The target is the ribonuclease VapC9 from the unclassified ANME-2 cluster, or possibly one domain of it. Its site is a largely helical surface where nonpolar side chains lie beside a short loop and several charged residues.

Target sequence: MKVIIDTNAFMIPVQFGVNIFSELERLGYKDHIAPSSVVRELKGLKMLSKGKDKLAANAGFTLSGECRQVITEGPADDAIVELAIEESCAVLTNDKELQERLANKNVAVVYLRGKTHLEIK

The starting design is a helical minibinder of 88 residues: SEEERRASDDRRERDNKRLIRRLLEVLIEEVEKERAKNGKPNPEVARLIRRIRRALENADNMSEEEMWELLDILAEFLEAIDEAKEEQ

Structure prediction before any mutation:
Amino acid sequence: MKVIIDTNAFMIPVQFGVNIFSELERLGYKDHIAPSSVVRELKGLKMLSKGKDKLAANAGFTLSGECRQVITEGPADDAIVELAIEESCAVLTNDKELQERLANKNVAVVYLRGKTHLEIK
Amino acid sequence: SEEERRASDDRRERDNKRLIRRLLEVLIEEVEKERAKNGKPNPEVARLIRRIRRALENADNMSEEEMWELLDILAEFLEAIDEAKEEQ
Repeated sequence: MKVIIDTNAFMIPVQFGVNIFSELERLGYKDHIAPSSVVRELKGLKMLSKGKDKLAANAGFTLSGECRQVITEGPADDAIVELAIEESCAVLTNDKELQERLANKNVAVVYLRGKTHLEIK
Repeated sequence: SEEERRASDDRRERDNKRLIRRLLEVLIEEVEKERAKNGKPNPEVARLIRRIRRALENADNMSEEEMWELLDILAEFLEAIDEAKEEQ
């Protein structure tokens, strides 16, 4: 199964101490997608953030390079919704507004629960 | 079965330790690059990095929890330094 990883989700390993990739595999998602719009956002965050968030963005940018990258245009949220529909894949995000957009399009949502593990909504 | 659950837990722990090791190595390298650009490194940062590198040489003997704690120590220390710089 395919899953798109949102920008903030790449920061979870450093921010919360959760291995999102082993959790995605546990849930059956073995094809991890990093849209180029997300990779670009991570690069911006590593330049602009400080402290733990800068470290999280830096690690997240490196981790995104190990995923399957797909060329996308425009804002990351729009690119995620369009790509999820086009490739029939789930999305890992804790952004509630994005989760609602995805649910309205019948796209499966994966999220971090309790700062400890991933679940499917 | 119990054996399958134990094997899955062991694999998950090994995968997590591998990720944490990767994260620590990436973050240490990035900190050292930034310090090299800005002149001599902060002695406290350099000491912490050496301590973490020595701990990683014995990572097979560390628990996953201990490795997550090393990552938290590094992140908290760097956050405190950044906060001190911005107040100046």

All structures and outcomes here are computed from models of the complex, and none is measured. Each variant edits the running best, initially the starting design, and its edits carry forward only if it ranks higher.

What happens with Arg22 to Asn and Asp82 to Arg? The binder's Arg22 forms a salt bridge with target Glu66, and its Asp82 hydrogen-bonds to the backbone of target Gly51.

Prediction: The variant ranks far lower, with no reliable placement on the target. Losing either polar link could be responsible.

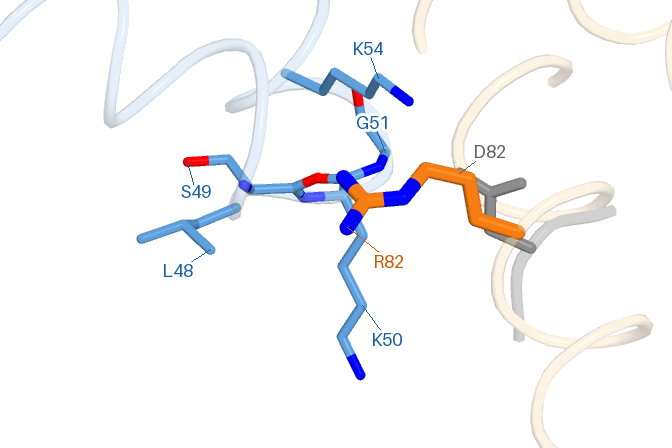
Asp82 to Arg, overlaid on the earlier pose near target Lys50, Gly51 and Lys54, with the old side chain gray, the new one orange and target residues blue. Dashes in these pictures mark polar contacts in a single prediction; the text goes by what most predictions agree on, which may be fewer bonds.

What about Arg12 to Lys with Leu23 to Phe? Arg12 lies near the like-charged target Arg26, while Leu23 rests against target Pro13, Val14 and Leu63.

Prediction: Predicted binding is reduced. Lys12 has no stable partner, while Phe23 keeps leucine's contacts and adds target Ala59. Binder Asn16 loses its hydrogen bond to target Ser22, so the larger ring may disturb the fit, though either edit could be the cause.

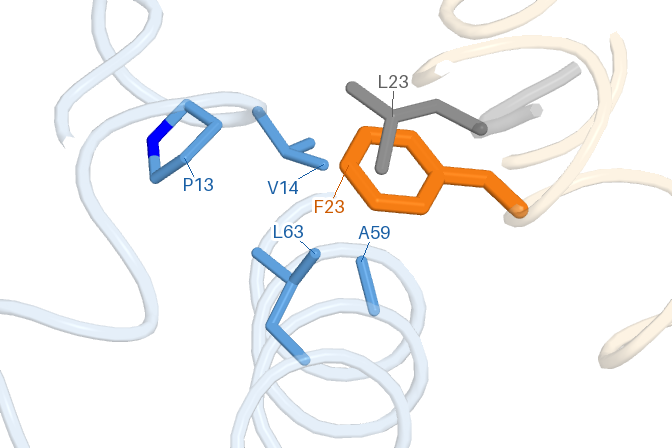
Leu23 to Phe among target Pro13, Val14, Ala59 and Leu63.

How does Asp15 to His fare? Asp15, in the first helix, sits near another negative residue, target Glu25.

Prediction: It ranks lower. His15 only grazes target Asn19, and binder Leu23 loses contact with target Pro13. Any relief of charge repulsion apparently fails to compensate.

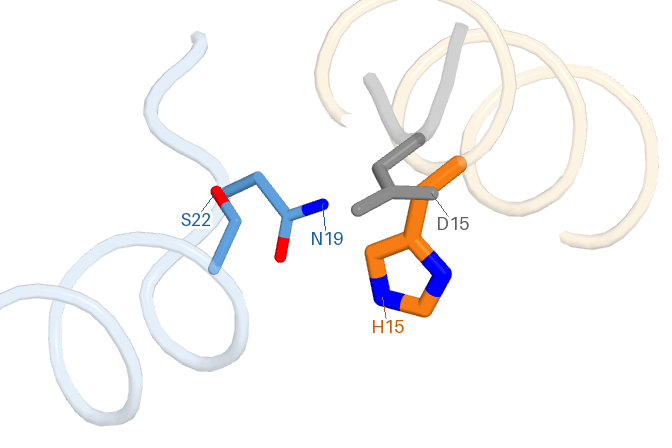
Asp15 to His beside target Asn19 and Ser22.

What does Arg12 to Trp do? It replaces the positive charge near target Arg26 with a large aromatic group.

Prediction: The predicted loss is large, and the binder's position becomes uncertain. A bulky ring may suit this charged patch poorly.

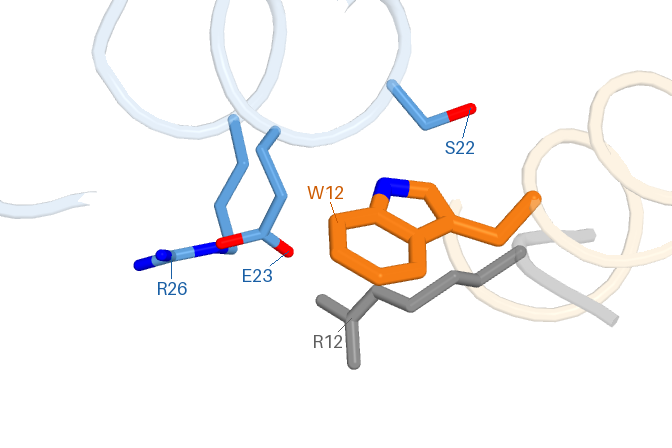
Arg12 to Trp near target Ser22, Glu23 and Arg26.

What follows from Leu71 to Val and Ala75 to Tyr in the third helix? Leu71 brushes target Pro13 and Val14, and Ala75 lies against target Lys52.

Prediction: The variant is predicted to bind worse. Val71 skims target Val14, and Tyr75 contacts target Val14, Lys52 and Leu55. The salt bridge from binder Asp72 to target Lys52 disappears, perhaps because the ring crowds the lysine.

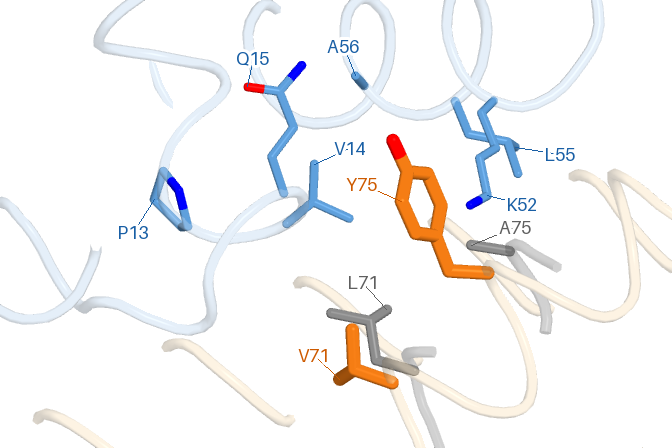
Leu71 to Val and Ala75 to Tyr near target Val14, Lys52 and Leu55.

What about Ile20 to Leu and Glu57 to Ala? These residues, in the first and second helices, have no consistent contact with the target.

Prediction: The pair is far inferior by the score and yields no dependable pose. Contacts do not explain this; an effect on the binder's own fold is possible.

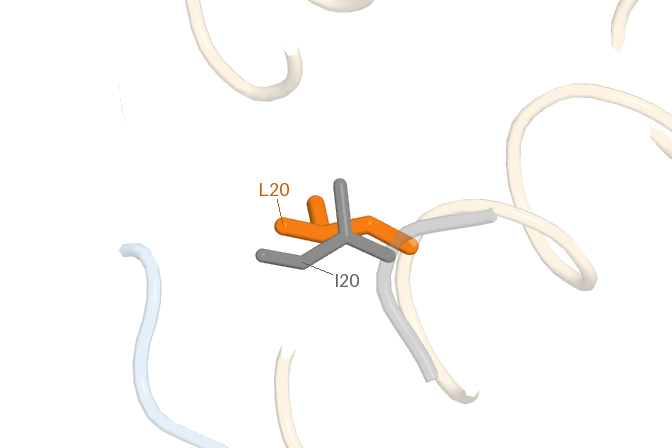
Ile20 to Leu, with no target residue close enough to show.

How do Val26 to Asn and Trp68 to Thr fare? Val26 leans on target Thr62, and Trp68 covers target Gly17 and Val18 in the loop.

Prediction: Predicted binding is improved, and both edits enter the running best. Asn26 and Thr68 only lightly touch target Thr62 and Gly17, respectively. Binder Asp15 gains a backbone hydrogen bond to target Asn19, while binder Asn16 trades its earlier hydrogen bonds for ones to the loop's backbone. Removing tryptophan may let the first helix settle against this loop, although neither edit is tested alone.

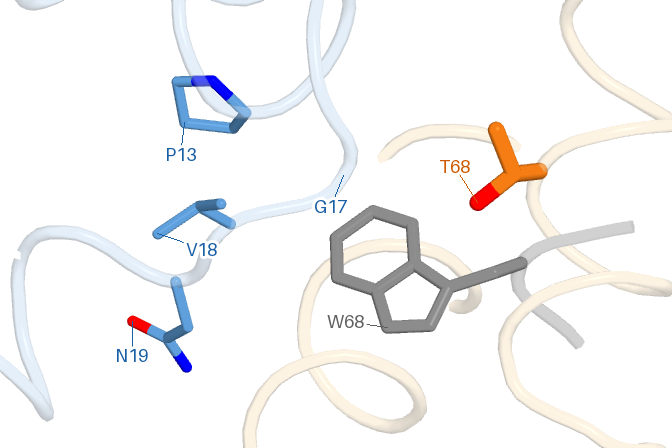
Trp68 to Thr beside target Gly17, Val18 and Asn19.

What comes of Ala75 to Asn with Glu79 to Gln? Ala75 now contacts target Lys52 and Leu55, and Glu79 meets target Gly51.

Prediction: The variant ranks much lower and cannot be placed with confidence. A polar group beside target Leu55, or less negative charge near the target's lysines, could be the cost.

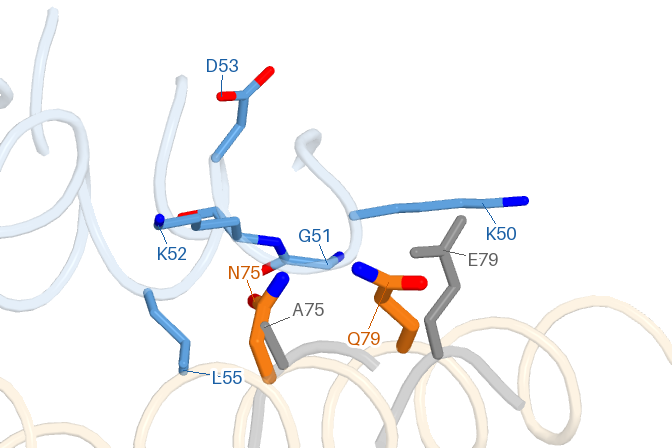
Ala75 to Asn and Glu79 to Gln, overlaid on the earlier pose near target Gly51, Lys52 and Leu55.

What is the effect of Arg22 to Leu? Arg22 still pairs with target Glu66.

Prediction: Predicted binding is sharply reduced. Leu22 lies against target Thr62 and Glu66 but cannot form a salt bridge, suggesting that nonpolar contact is a poor substitute for charge here.

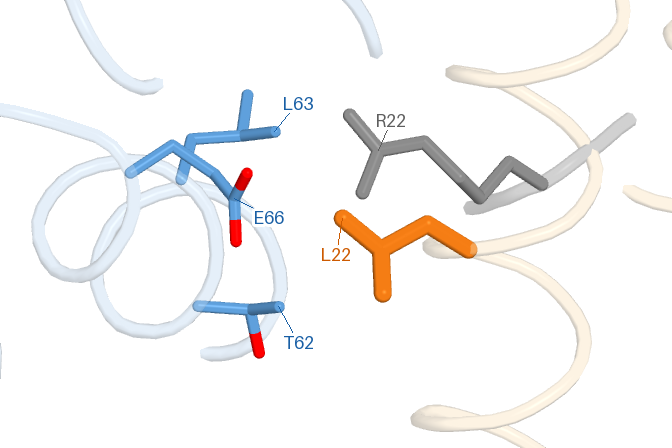
Arg22 to Leu near target Thr62, Leu63 and Glu66.

And Leu27 to Lys? Leu27, in the first helix, sits against target Leu55 and Asn58.

Prediction: A large predicted loss follows. The binder shifts, Lys27 finds no lasting partner, and the bridge from binder Asp72 to target Lys52 breaks. A charged side chain probably prefers water to the nonpolar surface of target Leu55.

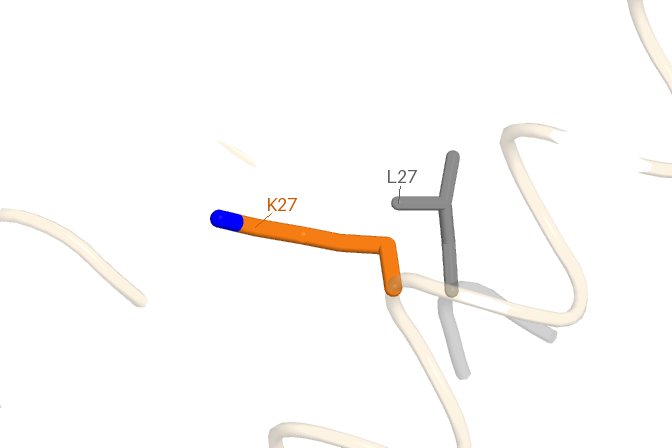
Leu27 to Lys, with the old binder overlaid on the new pose and no target residue close enough to show.

What happens with Arg12 to Gln and Leu23 to Tyr? Arg12 now forms a salt bridge with target Glu23 and touches target His117, while Leu23 contacts target Ala59 and Leu63.

Prediction: The variant is predicted to bind far worse, and its pose moves. Gln12 gives up the bridge and hydrogen-bonds to the backbone of target Thr116. Tyr23 leaves target Leu63, meeting target Leu55, Ala59 and Thr62 and hydrogen-bonding to target Asn58. Both lost charge and added bulk may contribute.

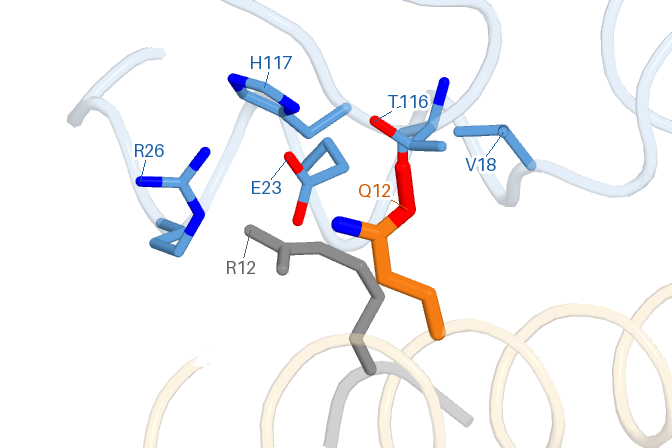
Arg12 to Gln near target Glu23, Arg26, Thr116 and His117.

What about Leu23 to Ser with Asn26 to Thr? Leu23 covers target Ala59 and Leu63, and Asn26 just reaches target Thr62.

Prediction: This ranks far lower, leaving the binding arrangement unresolved. Serine is plausibly too small and polar for that patch, though its effect is not isolated.

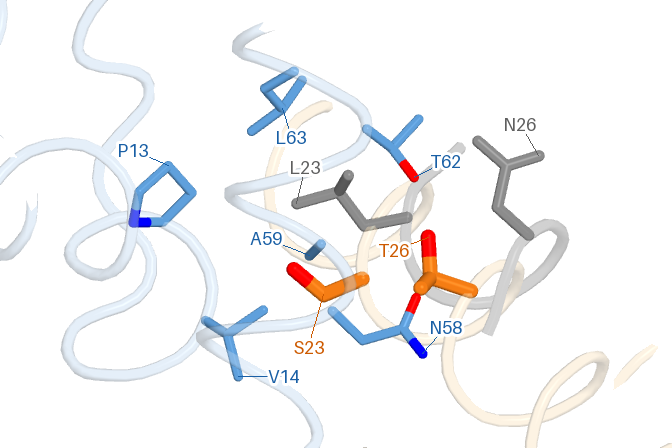
Leu23 to Ser and Asn26 to Thr, overlaid on the earlier pose near target Ala59, Thr62 and Leu63.

How do Asn16 to Gln and Leu71 to Tyr compare? Asn16 hydrogen-bonds to the backbone of target Gly17 and Asn19 and touches target Val18; Leu71 grazes target Val14 and Leu55.

Prediction: The variant is much inferior by the score. Gln16 touches the same loop without those hydrogen bonds. Tyr71 meets target Lys52 and Leu55, and binder Asp72 loses its bridge to that lysine. Glutamine may be too long to align its amide, and tyrosine may disturb the charge pair.

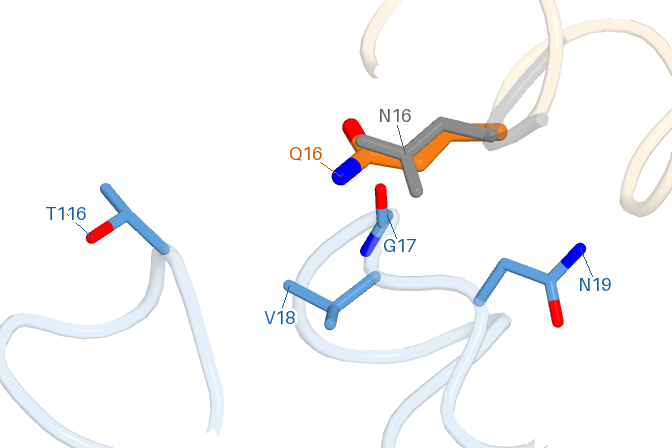
Asn16 to Gln beside target Gly17, Val18 and Asn19.

What does Arg22 to Gln do? It puts a neutral amide in place of the charge paired with target Glu66.

Prediction: Predicted binding is greatly reduced. Gln22 hydrogen-bonds to target Glu66, but binder Ile20, Leu27 and Leu74 lose contacts. Together with the leucine result, this suggests that arginine's charge, reach or both matter.

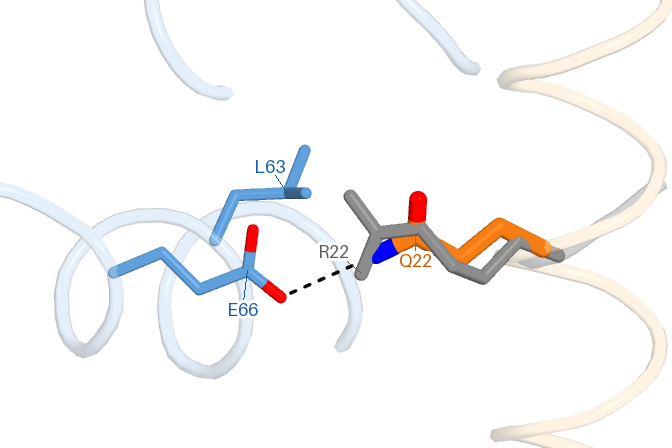
Arg22 to Gln near target Leu63 and Glu66.

What follows from Leu27 to Phe and Leu74 to Val? Both leucines contact target Leu55, and Leu27 also meets target Asn58.

Prediction: Predicted binding is essentially unchanged, so the running best stays. Phe27 only brushes target Leu55, but Val74 keeps that contact and binder Leu78 joins in. Nonpolar neighbors may share the work of covering this residue.

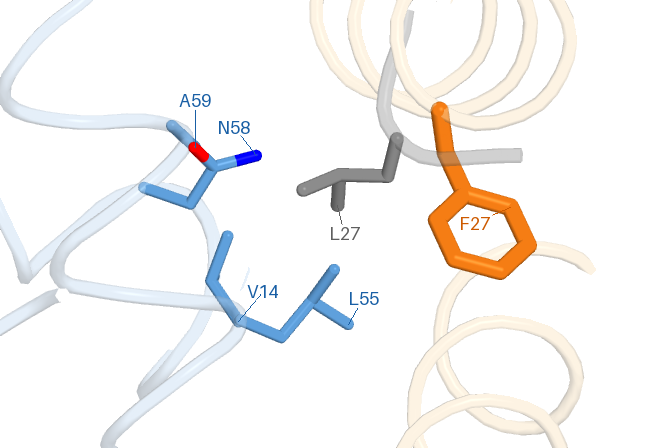
Leu27 to Phe near target Val14, Leu55 and Asn58.

How does Asn16 to Leu fare? Asn16 uses its amide to bond with the backbone of target Gly17 and Asn19.

Prediction: It ranks far lower, and no trustworthy pose emerges. Leucine is similar in size but its side chain cannot hydrogen-bond, which points to a need for those bonds.

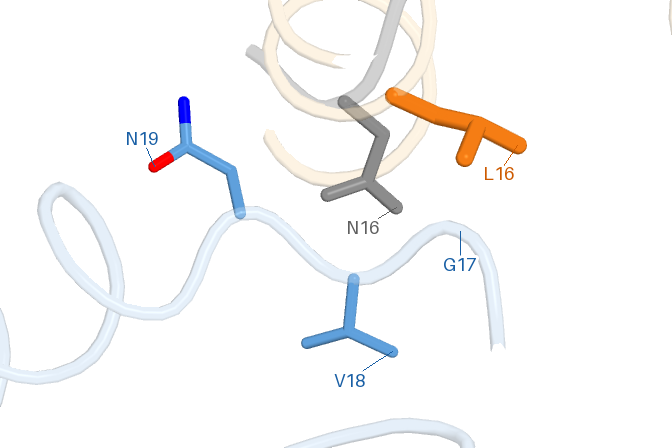
Asn16 to Leu, overlaid on the earlier pose beside target Gly17, Val18 and Asn19.

What is the effect of Thr68 to Met? Thr68, in the third helix, makes only glancing contact with target Gly17.

Prediction: The predicted gain is large, and this variant becomes the running best. Met68 lies against target Phe16 and Gly17, while binder Ala75 exchanges target Leu55 for Gly51. Flexible methionine probably reaches surface that threonine cannot, without tryptophan's rigid bulk.

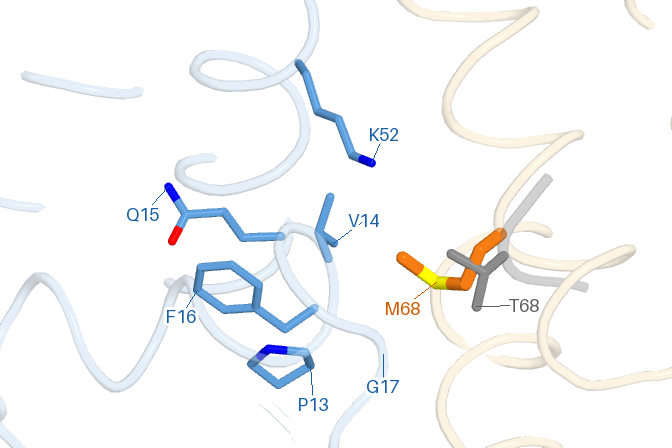
Thr68 to Met near target Gln15, Phe16 and Gly17.

The best design overall carries Val26 to Asn and Trp68 to Met, and is predicted to bind far better than the start, with a confidently modelled interface.

Final sequence: SEEERRASDDRRERDNKRLIRRLLENLIEEVEKERAKNGKPNPEVARLIRRIRRALENADNMSEEEMMELLDILAEFLEAIDEAKEEQ

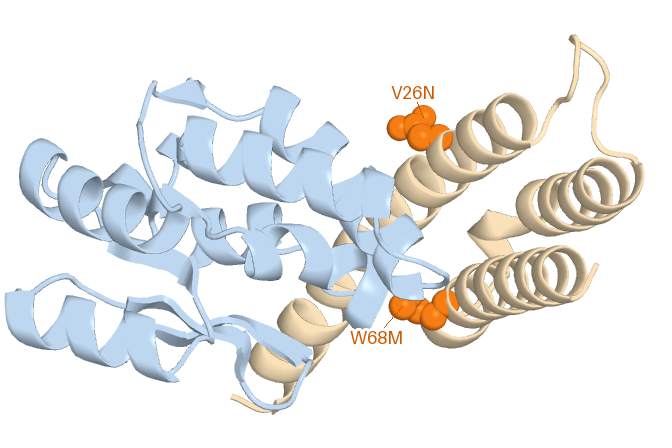
The final complex, with the target pale blue, the binder pale orange and side chains that differ from the start as orange spheres.

What does this target want from a binder? The predictions favor a first helix with specific polar anchors: Asn16 for the backbone of target Gly17 and Asn19, Arg22 for target Glu66 and, less directly tested, Arg12 for target Glu23. Alongside them, they favor leucine at binder position 23 against target Ala59 and Leu63, and nonpolar side chains at positions 27 and 74 around target Leu55.

On the third helix, they favor flexible, nonpolar Met68 against target Phe16 and Gly17. Paired edits also suggest keeping binder position 75 small and leaving binder Asp72 free to reach target Lys52. The predictions argue against neutral replacements for binder Arg22, a longer or nonpolar side chain at 16, a positive charge at 27, histidine at 15 and tryptophan at 12. Aromatic rings at 23, 71 and 75 also look unfavorable, though each appears only alongside another edit.